Mutations in a minibinder designed against a Bacteroidota PaaI family thioesterase

The starting design was a 71-residue helical minibinder, modelled against a patch of strands and adjoining loops on a PaaI family thioesterase from Bacteroidota. All binding outcomes rest on evaluations of predicted structures, so structures and outcomes alike were computed, not measured.

Target sequence: MYLMKNIHPIVQKMLADDRMTAWLKAEVLESSPGFCRVEMVAREEMANGFGIVHGSITFALADSAIAFAANAHGRHAVSLNTSIRHLAPVKIGDRLVAEATVTTLKHRIVNVDAIILNQNGDRVADVQATGYRKKEEW

Starting design: DEDEEVEAELAKMSEAEQYALLVAVAAEAEEEEEGEEGEESPASGETRRDIDIYARYLRRVGNPELLRLLQ

Backbone model:
């Protein structure tokens, strides 16, 4: 699929070398300063023997969306703390969408909230993150 | 004033978050100092200034463990 989505130039740079996001086969649906929506489909190798996807997969998707939302403000941002609440199980084949929104943008600190929804609109996780804003710009 | 805003950002955080911030800012300062030969970086002085503000705060509140992260 050709990229006709409005993907922020910084996020395009980040995606070029982001092997973890590529491994997830995640697709950025929308990005702008302070916001990112990313989609993936949970694969068989991500699950346990009962077909329940490991929470680390949900975390990884959210972490990518959070990083893209925070970095798109222009300064490099790196994670300091991330907290996840797992609200519903994720099954093989579930289509997950992570939506990350910057809630606070300060001198050295950025706070980001993310939610993860499945294909039925069920909220499967909530994520809260604190990032460190370097003075270095992209 | 700007120094007060920088200090307040640290002071409002939990100690665990303060630890993480101080590790990150110290690491950035090292990167900037190692990379400055042959390049001009307008941000390097700002990182050191922030560190000085954080260190002054940590001395005032008496937290030598966190202060050592900036040494």
């Amino acid at each position: 699929m050709y990229l006709m989505k409005n993907i922020h130039p910084i996020v395009q740079k980040m995606l070029a070398d982001d092997r973890m996001t590529a491994w997830l086969k995640a697709e950025v649906l929308e990005s702008s300063p302070g916001f990112c929506r990313v989609e993936m489909v949970a694969r068989e190798e991500m699950a346990n023997g009962f077909g329940i996807v490991h929470g680390s997969i949900t975390f990884a998707l959210a972490d990518s969306a959070i990083a893209f939302a925070a970095n798109a403000h222009g300064r490099h941002a790196v994670s300091l703390n991330t907290s996840i609440r797992h609200l519903a199980p994720v099954k093989i084949g579930d289509r997950l969408v992570a939506e990350a929104t910057v809630t606070t943008l300060k001198h050295r600190i950025v706070n980001v909230d993310a939610i993860i929804l499945n294909q039925n609109g069920d909220r499967v996780a909530d994520v809260q993150a604190t990032g460190y804003r370097k003075k270095e710009e992209w | 004033d700007e120094d007060e805003e920088v200090e307040a950002e640290l002071a409002k955080m939990s100690e665990a978050e303060q630890y993480a911030l101080l590790v990150a800012v110290a690491a950035e300062a090292e990167e900037e100092e190692e990379g400055e030969e042959g390049e001009e970086s307008p941000a390097s002085g700002e990182t050191r200034r922030d560190i000085d503000i954080y260190a002054r705060y940590l001395r005032r509140v008496g937290n030598p463990e966190l202060l050592r992260l900036l040494q």

On the binder's first helix, Val6 lay against target His107, and Glu9 hydrogen bonded to the backbone of target His107, Arg108 and Ile109. Met13, in the following loop, rested on target Ile109. The second helix set Ala20 against target Leu80 and gathered Leu21, Ala24, Val25 and Glu28 around target Tyr132. Binder Glu28, Glu31, Glu46 and Asp50 formed salt bridges with the target's basic loop residues Arg108, Lys134 and Lys135. Throughout, mutations are the binder's, and residues numbered above 71 are the target's.

Predicted affinity for E17A/A24I/E28W was severely compromised relative to the starting design. No reliable pose emerged. Glu28 had paired with target Arg108 and hydrogen bonded to Tyr132, a role that bulky, uncharged tryptophan would fill poorly, although the other mutations may have contributed.

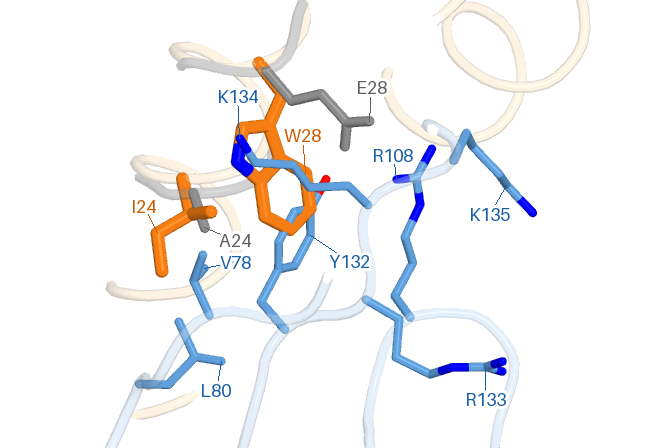
E28W and A24I laid onto the earlier pose near target Arg108 and Tyr132, with old side chains gray, new ones orange and target residues blue. Throughout, dashed lines are the polar contacts of just the one model drawn; the text follows the consensus of the predictions, so the two can differ.

Introducing E9D/L21A/D50T gave far looser predicted binding. The binder could not be placed with confidence. Aspartate may be too short to reach the target backbone held by Glu9, while the other mutations trimmed a side chain lying on Tyr132 and removed a charge paired with Arg108.

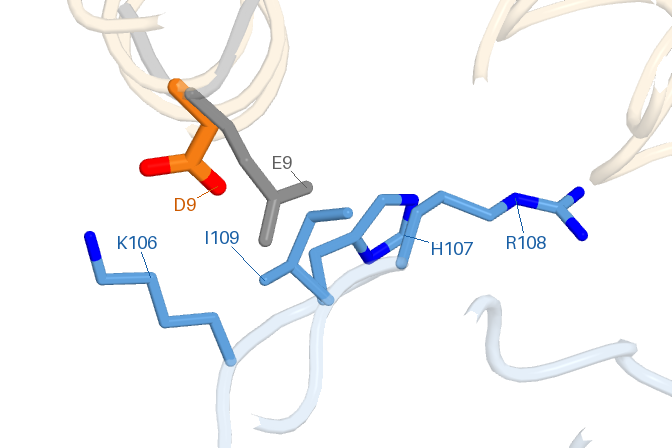
E9D overlaid on the earlier pose beside target Lys106, His107, Arg108 and Ile109.

The V6I/A24V/V25A design was predicted to underperform the starting design by a wide margin. Its placement was uncertain. Ala24 and Val25 had both touched target Tyr132, and shifting bulk between them may have spoiled that fit, though Val6, beside His107, changed too.

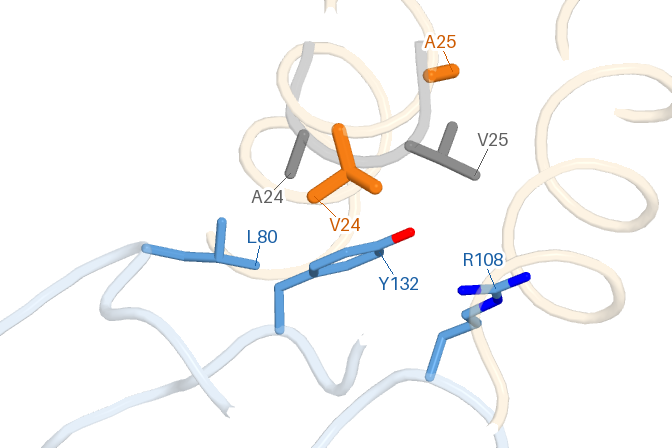
A24V and V25A overlaid on the earlier pose near target Leu80, Arg108 and Tyr132.

With D1S/K12G/E28D, the modelled complex seemed more tightly bound, and this design became the current lead. Asp28 kept the salt bridge to target Arg108 and the hydrogen bond to Tyr132 but gave up the bond to the Lys135 backbone, and binder Thr47 now nestled against Arg108. The shorter acid may suit this space, but positions 1 and 12, despite lacking steady target contacts, could have helped indirectly.

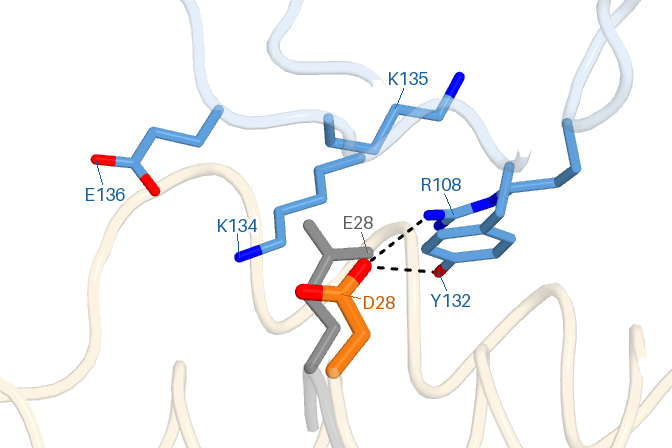
E28D among target Arg108, Tyr132, Lys134 and Lys135.

Computed affinity for E17K/A24V fell far below that of the current lead. Glu17 had held no steady contact, and Ala24 had rested on target Tyr132. With no dependable new pose, the contacts did not explain the loss.

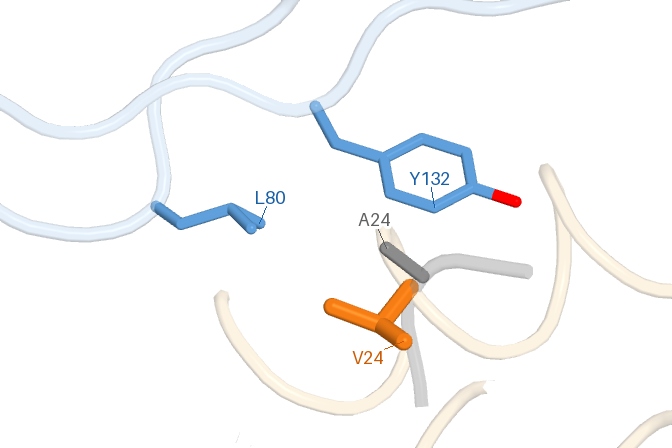
A24V beside target Leu80 and Tyr132.

When A24R/E46Y/Y54T was introduced, predicted binding became much looser. The complex had no well-defined arrangement. Arginine put a long, positive side chain where a methyl group had met target Tyr132, and Tyr46 could not replace the salt bridge to Lys135. Both changes plausibly suited this basic surface poorly.

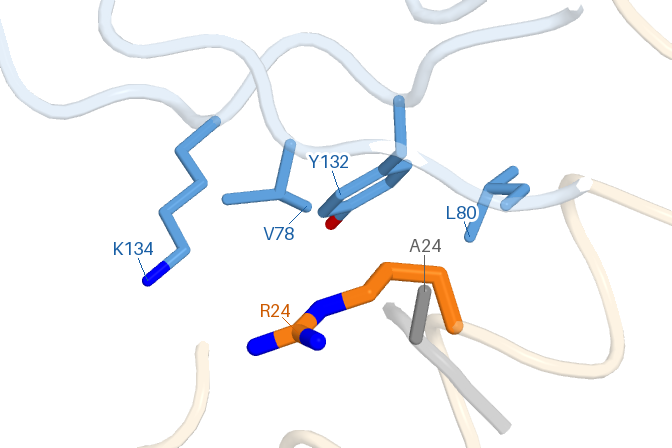
A24R near target Leu80, Tyr132 and Lys134.

On assessment, G45R/D50E was predicted to underperform the current lead. Glu50 bridged target Arg108 and Lys135 but lost Asp50's hold on His107, while Arg45 made no steady contact. Binder Glu2 and Glu5 picked up His107, but Asp28 lost its packing and Glu31 its salt bridge with Lys134. The longer acid may have shifted the polar network unfavorably.

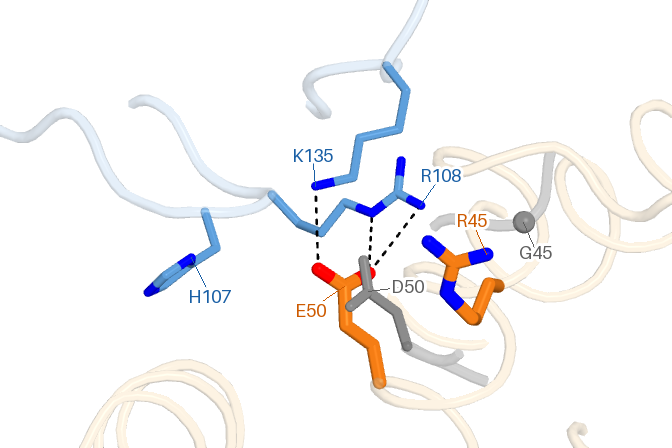
D50E and G45R with target His107, Arg108 and Lys135.

With L21F/A24V, the modelled complex seemed about as tightly bound, and the current lead was kept. Phe21 reached beyond target Tyr132 to Leu80, Arg108 and Ile109, and Val24 added Leu80, yet the wider contact brought no evident gain. Valine could therefore fit at position 24, at least alongside Phe21.

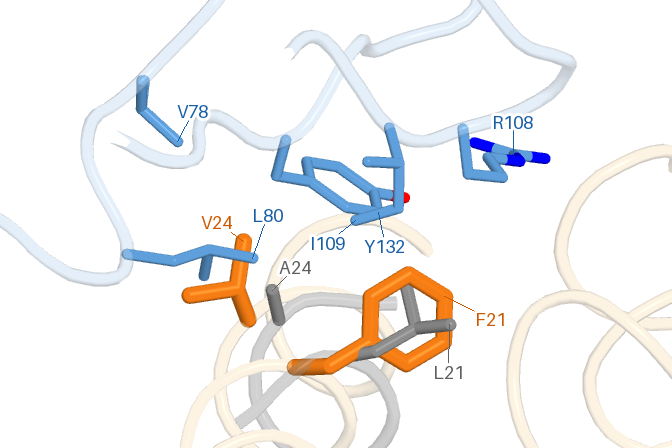
L21F and A24V with target Leu80, Arg108, Ile109 and Tyr132.

Predicted affinity for V25W/D28F/E31Q was badly compromised. No credible pose was found. The mutations removed the acids paired with target Arg108 and Lys134 and brought large rings to positions facing Tyr132, probably combining crowding with lost charge attraction.

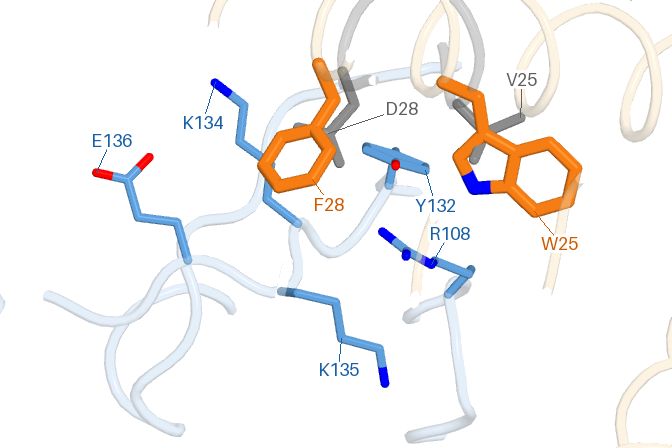
D28F and V25W overlaid on the earlier pose near target Arg108, Tyr132 and Lys134.

Introducing L21S/D50G greatly loosened predicted binding. The binder's position was left unresolved. Serine offers little of the nonpolar surface that Leu21 had laid against target Tyr132. Glycine removed the side chain holding His107 and Arg108 and may also have weakened the third helix.

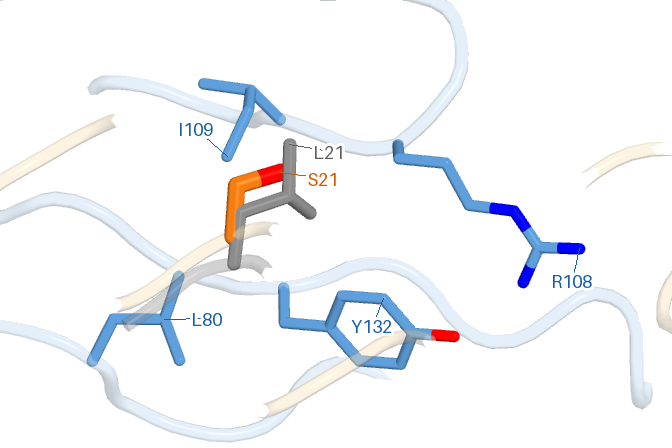
L21S overlaid on the earlier pose near target Leu80, Ile109 and Tyr132.

The E9R/V25A design was predicted to perform far worse than the current lead. It lacked a reliable pose. A carboxylate such as Glu9's can accept hydrogen bonds from backbone amides, whereas arginine's side chain is a donor, so the grip on the target loop was probably lost. Ala25 also offered less surface to Tyr132.

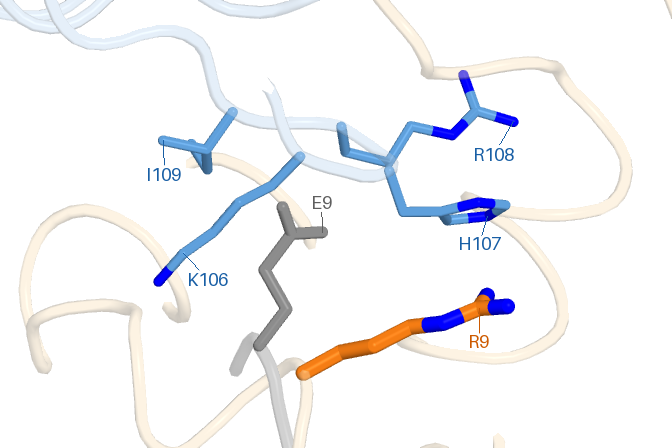
E9R overlaid on the earlier pose beside target Lys106, His107, Arg108 and Ile109.

With A20Y/A43R, the modelled complex seemed much more loosely bound. Tyr20 only grazed target Leu80, against which alanine had packed, suggesting that the ring did not fit there. Arg43 exchanged alanine's contact with Lys135 for a salt bridge to Glu137, which evidently did not rescue the design.

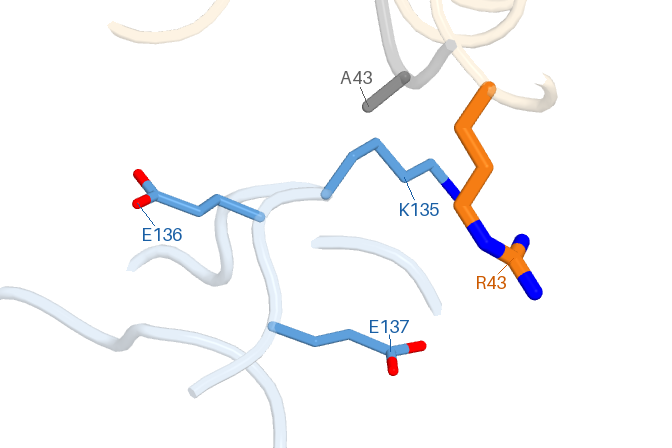
A43R near target Lys135, Glu136 and Glu137.

Predicted affinity for M13L/E17K was improved, and both mutations joined the current lead. Leu13 preserved methionine's contact with target Ile109. Where Glu17 had found no steady partner, Lys17 lay along Asn81 and Thr130 and hydrogen bonded to Thr130, a natural use of its long chain and terminal amine. This extension across the strands may have helped, but E17K had fared badly alongside A24V, so any benefit appeared to depend on context.

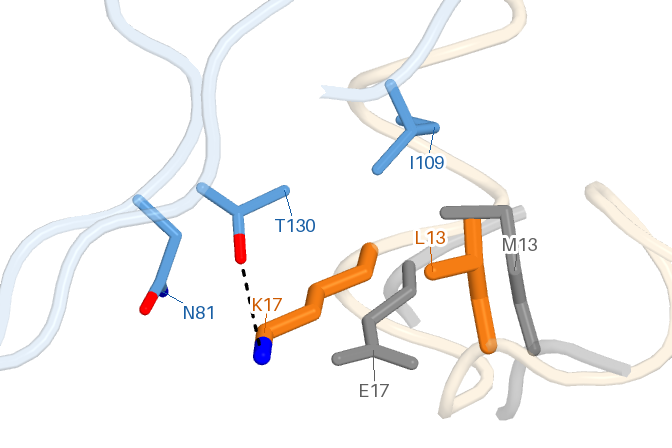
E17K and M13L with target Asn81, Ile109 and Thr130.

When V6K/D50T was introduced, predicted binding became looser. Lys6 still touched target His107, but Thr50 lost that residue and only brushed Arg108. Binder Glu2 and Glu5 engaged His107 and Glu46 paired with Arg108, apparently without making up for the missing aspartate or the added positive charge.

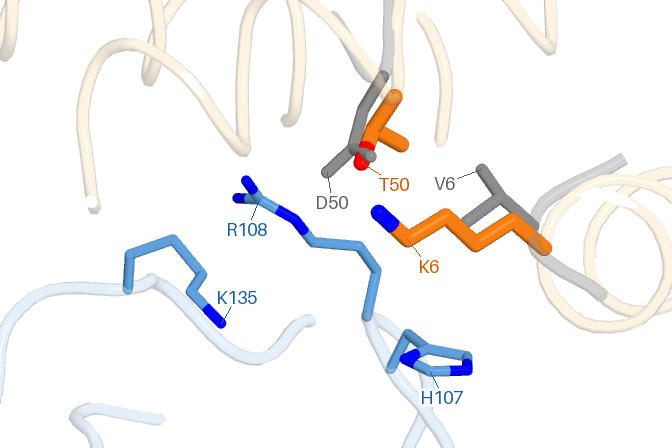
D50T and V6K with target His107, Arg108 and Lys135.

On assessment, K17Y/T47Y was predicted to fall well short of the current lead. No trustworthy pose resulted. Lys17 and Thr47 had hydrogen bonded to target Thr130 and Arg108, respectively, and rigid tyrosine rings may have been unable to reproduce one or both arrangements.

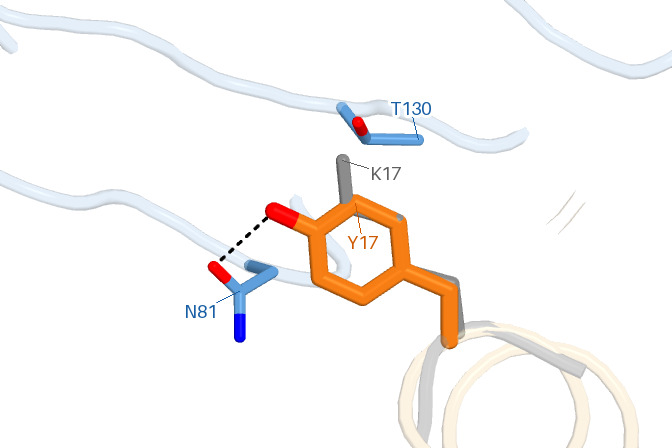
K17Y beside target Asn81 and Thr130.

With A24V/E40A/D50E, the modelled complex seemed more loosely bound. Val24 added target Leu80, Ala40 had no steady partner, and Glu50 kept the interactions with His107 and Arg108. However, packing was lost between binder Val6 and His107, Asp28 and Lys134, and Thr47 and Arg108. The last two losses had also accompanied G45R/D50E, suggesting that extra length at position 50 disturbed nearby contacts.

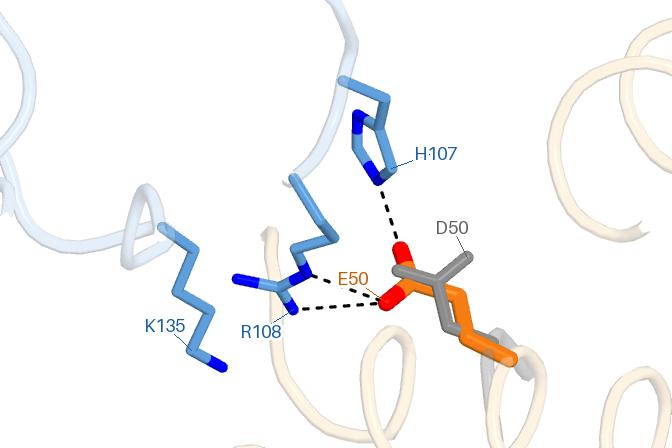
D50E with target His107, Arg108 and Lys135.

Computed affinity for E9T/A24L/D28W was heavily compromised. The binding geometry was uncertain. The design gave up both the acid that held the target loop backbone and the one linking Arg108 with Tyr132, and Leu24 and Trp28 may also have crowded that tyrosine.

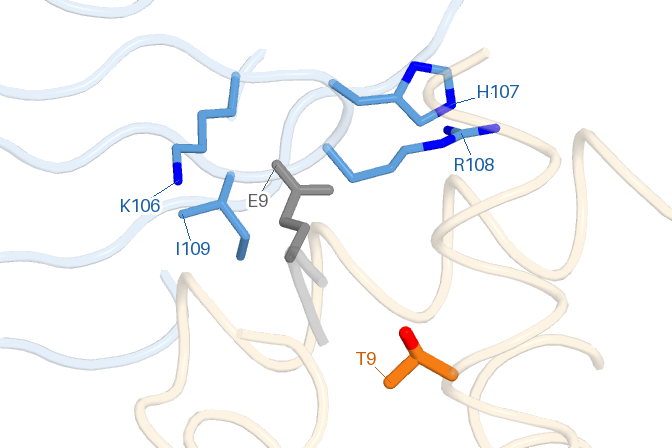
E9T overlaid on the earlier pose beside target Lys106, His107, Arg108 and Ile109.

Introducing L21F/D28E/E32D left predicted binding roughly steady, and the current lead was retained. Phe21 again spread across target Leu80, Arg108, Ile109 and Tyr132. Glu28 lost the Arg108 salt bridge but reached the Lys135 backbone, and Asp32 paired with Lys135. Binder Tyr54 gained a hydrogen bond to Arg108 as Asp50 lost one to His107, so gains and losses may have cancelled.

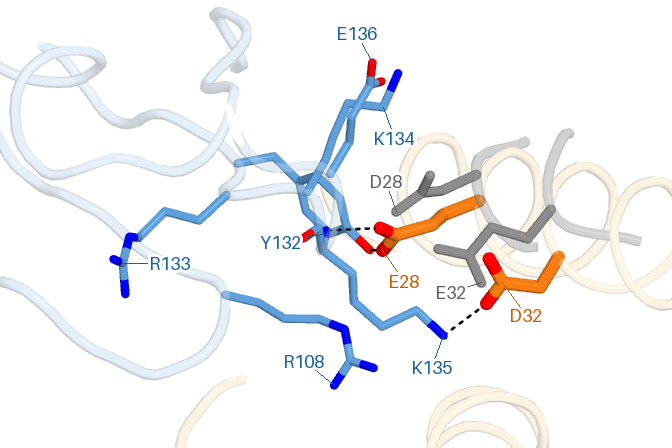
D28E and E32D with target Arg108, Tyr132, Lys134 and Lys135.

The V25A/D28E/E40A design was predicted to underperform the current lead severely. It could not be positioned reliably. Glutamate had been tolerated at position 28 and Glu40 had no steady contact, which pointed to reduced packing between binder position 25 and target Tyr132. Every design carrying V25A fared far worse, although that mutation was never tested alone.

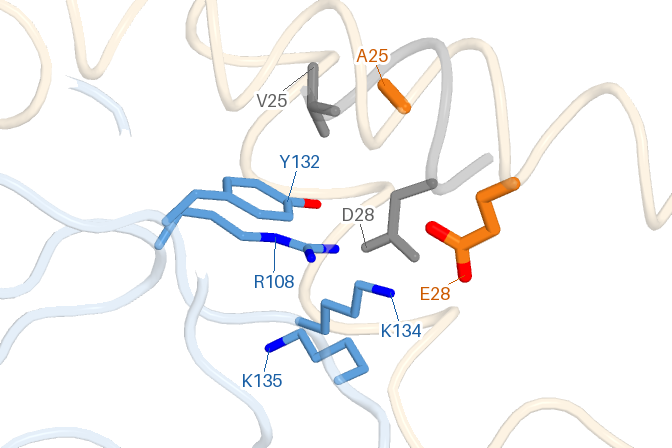
D28E and V25A overlaid on the earlier pose near target Arg108, Tyr132 and Lys134.

The best design overall carried D1S/K12G/M13L/E17K/E28D. It had a confidently modelled interface and was predicted to bind better than the starting design.

Final design: SEDEEVEAELAGLSEAKQYALLVAVAADAEEEEEGEEGEESPASGETRRDIDIYARYLRRVGNPELLRLLQ

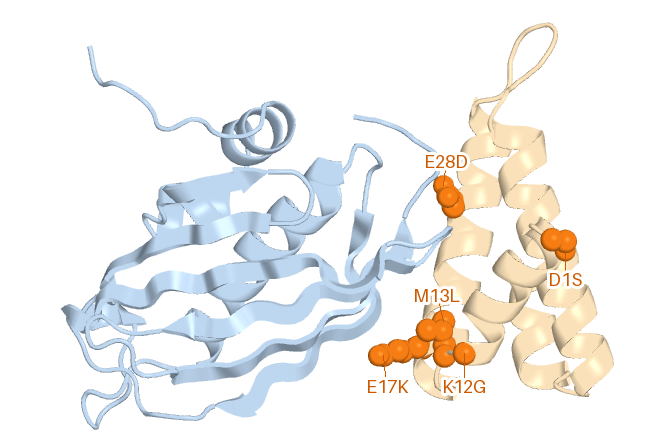
The final complex, with the target pale blue, the binder pale orange and side chains that differ from the start as orange spheres.

Because mutations were always made in groups, preferences at single positions remain inferences. The predictions favored acidic side chains facing the target's basic loops: binder Glu9 on the backbone from His107 to Ile109, aspartate or glutamate at 28 beside Tyr132, and aspartate at 50 against His107 and Arg108, supported by Glu31, Glu46 and Thr47. Over the strands they favored a compact nonpolar face, with Leu13 on target Ile109, Ala20 on Leu80, and leucine or phenylalanine at 21, a small residue at 24 and valine at 25 around Tyr132. Lys17, in company with Leu13, extended this face to target Asn81 and Thr130. They disfavored designs that replaced Glu9 or Asp50, shrank positions 21 or 25, put large side chains at 24, or placed aromatic rings at 17, 20, 25, 28, 46 or 47.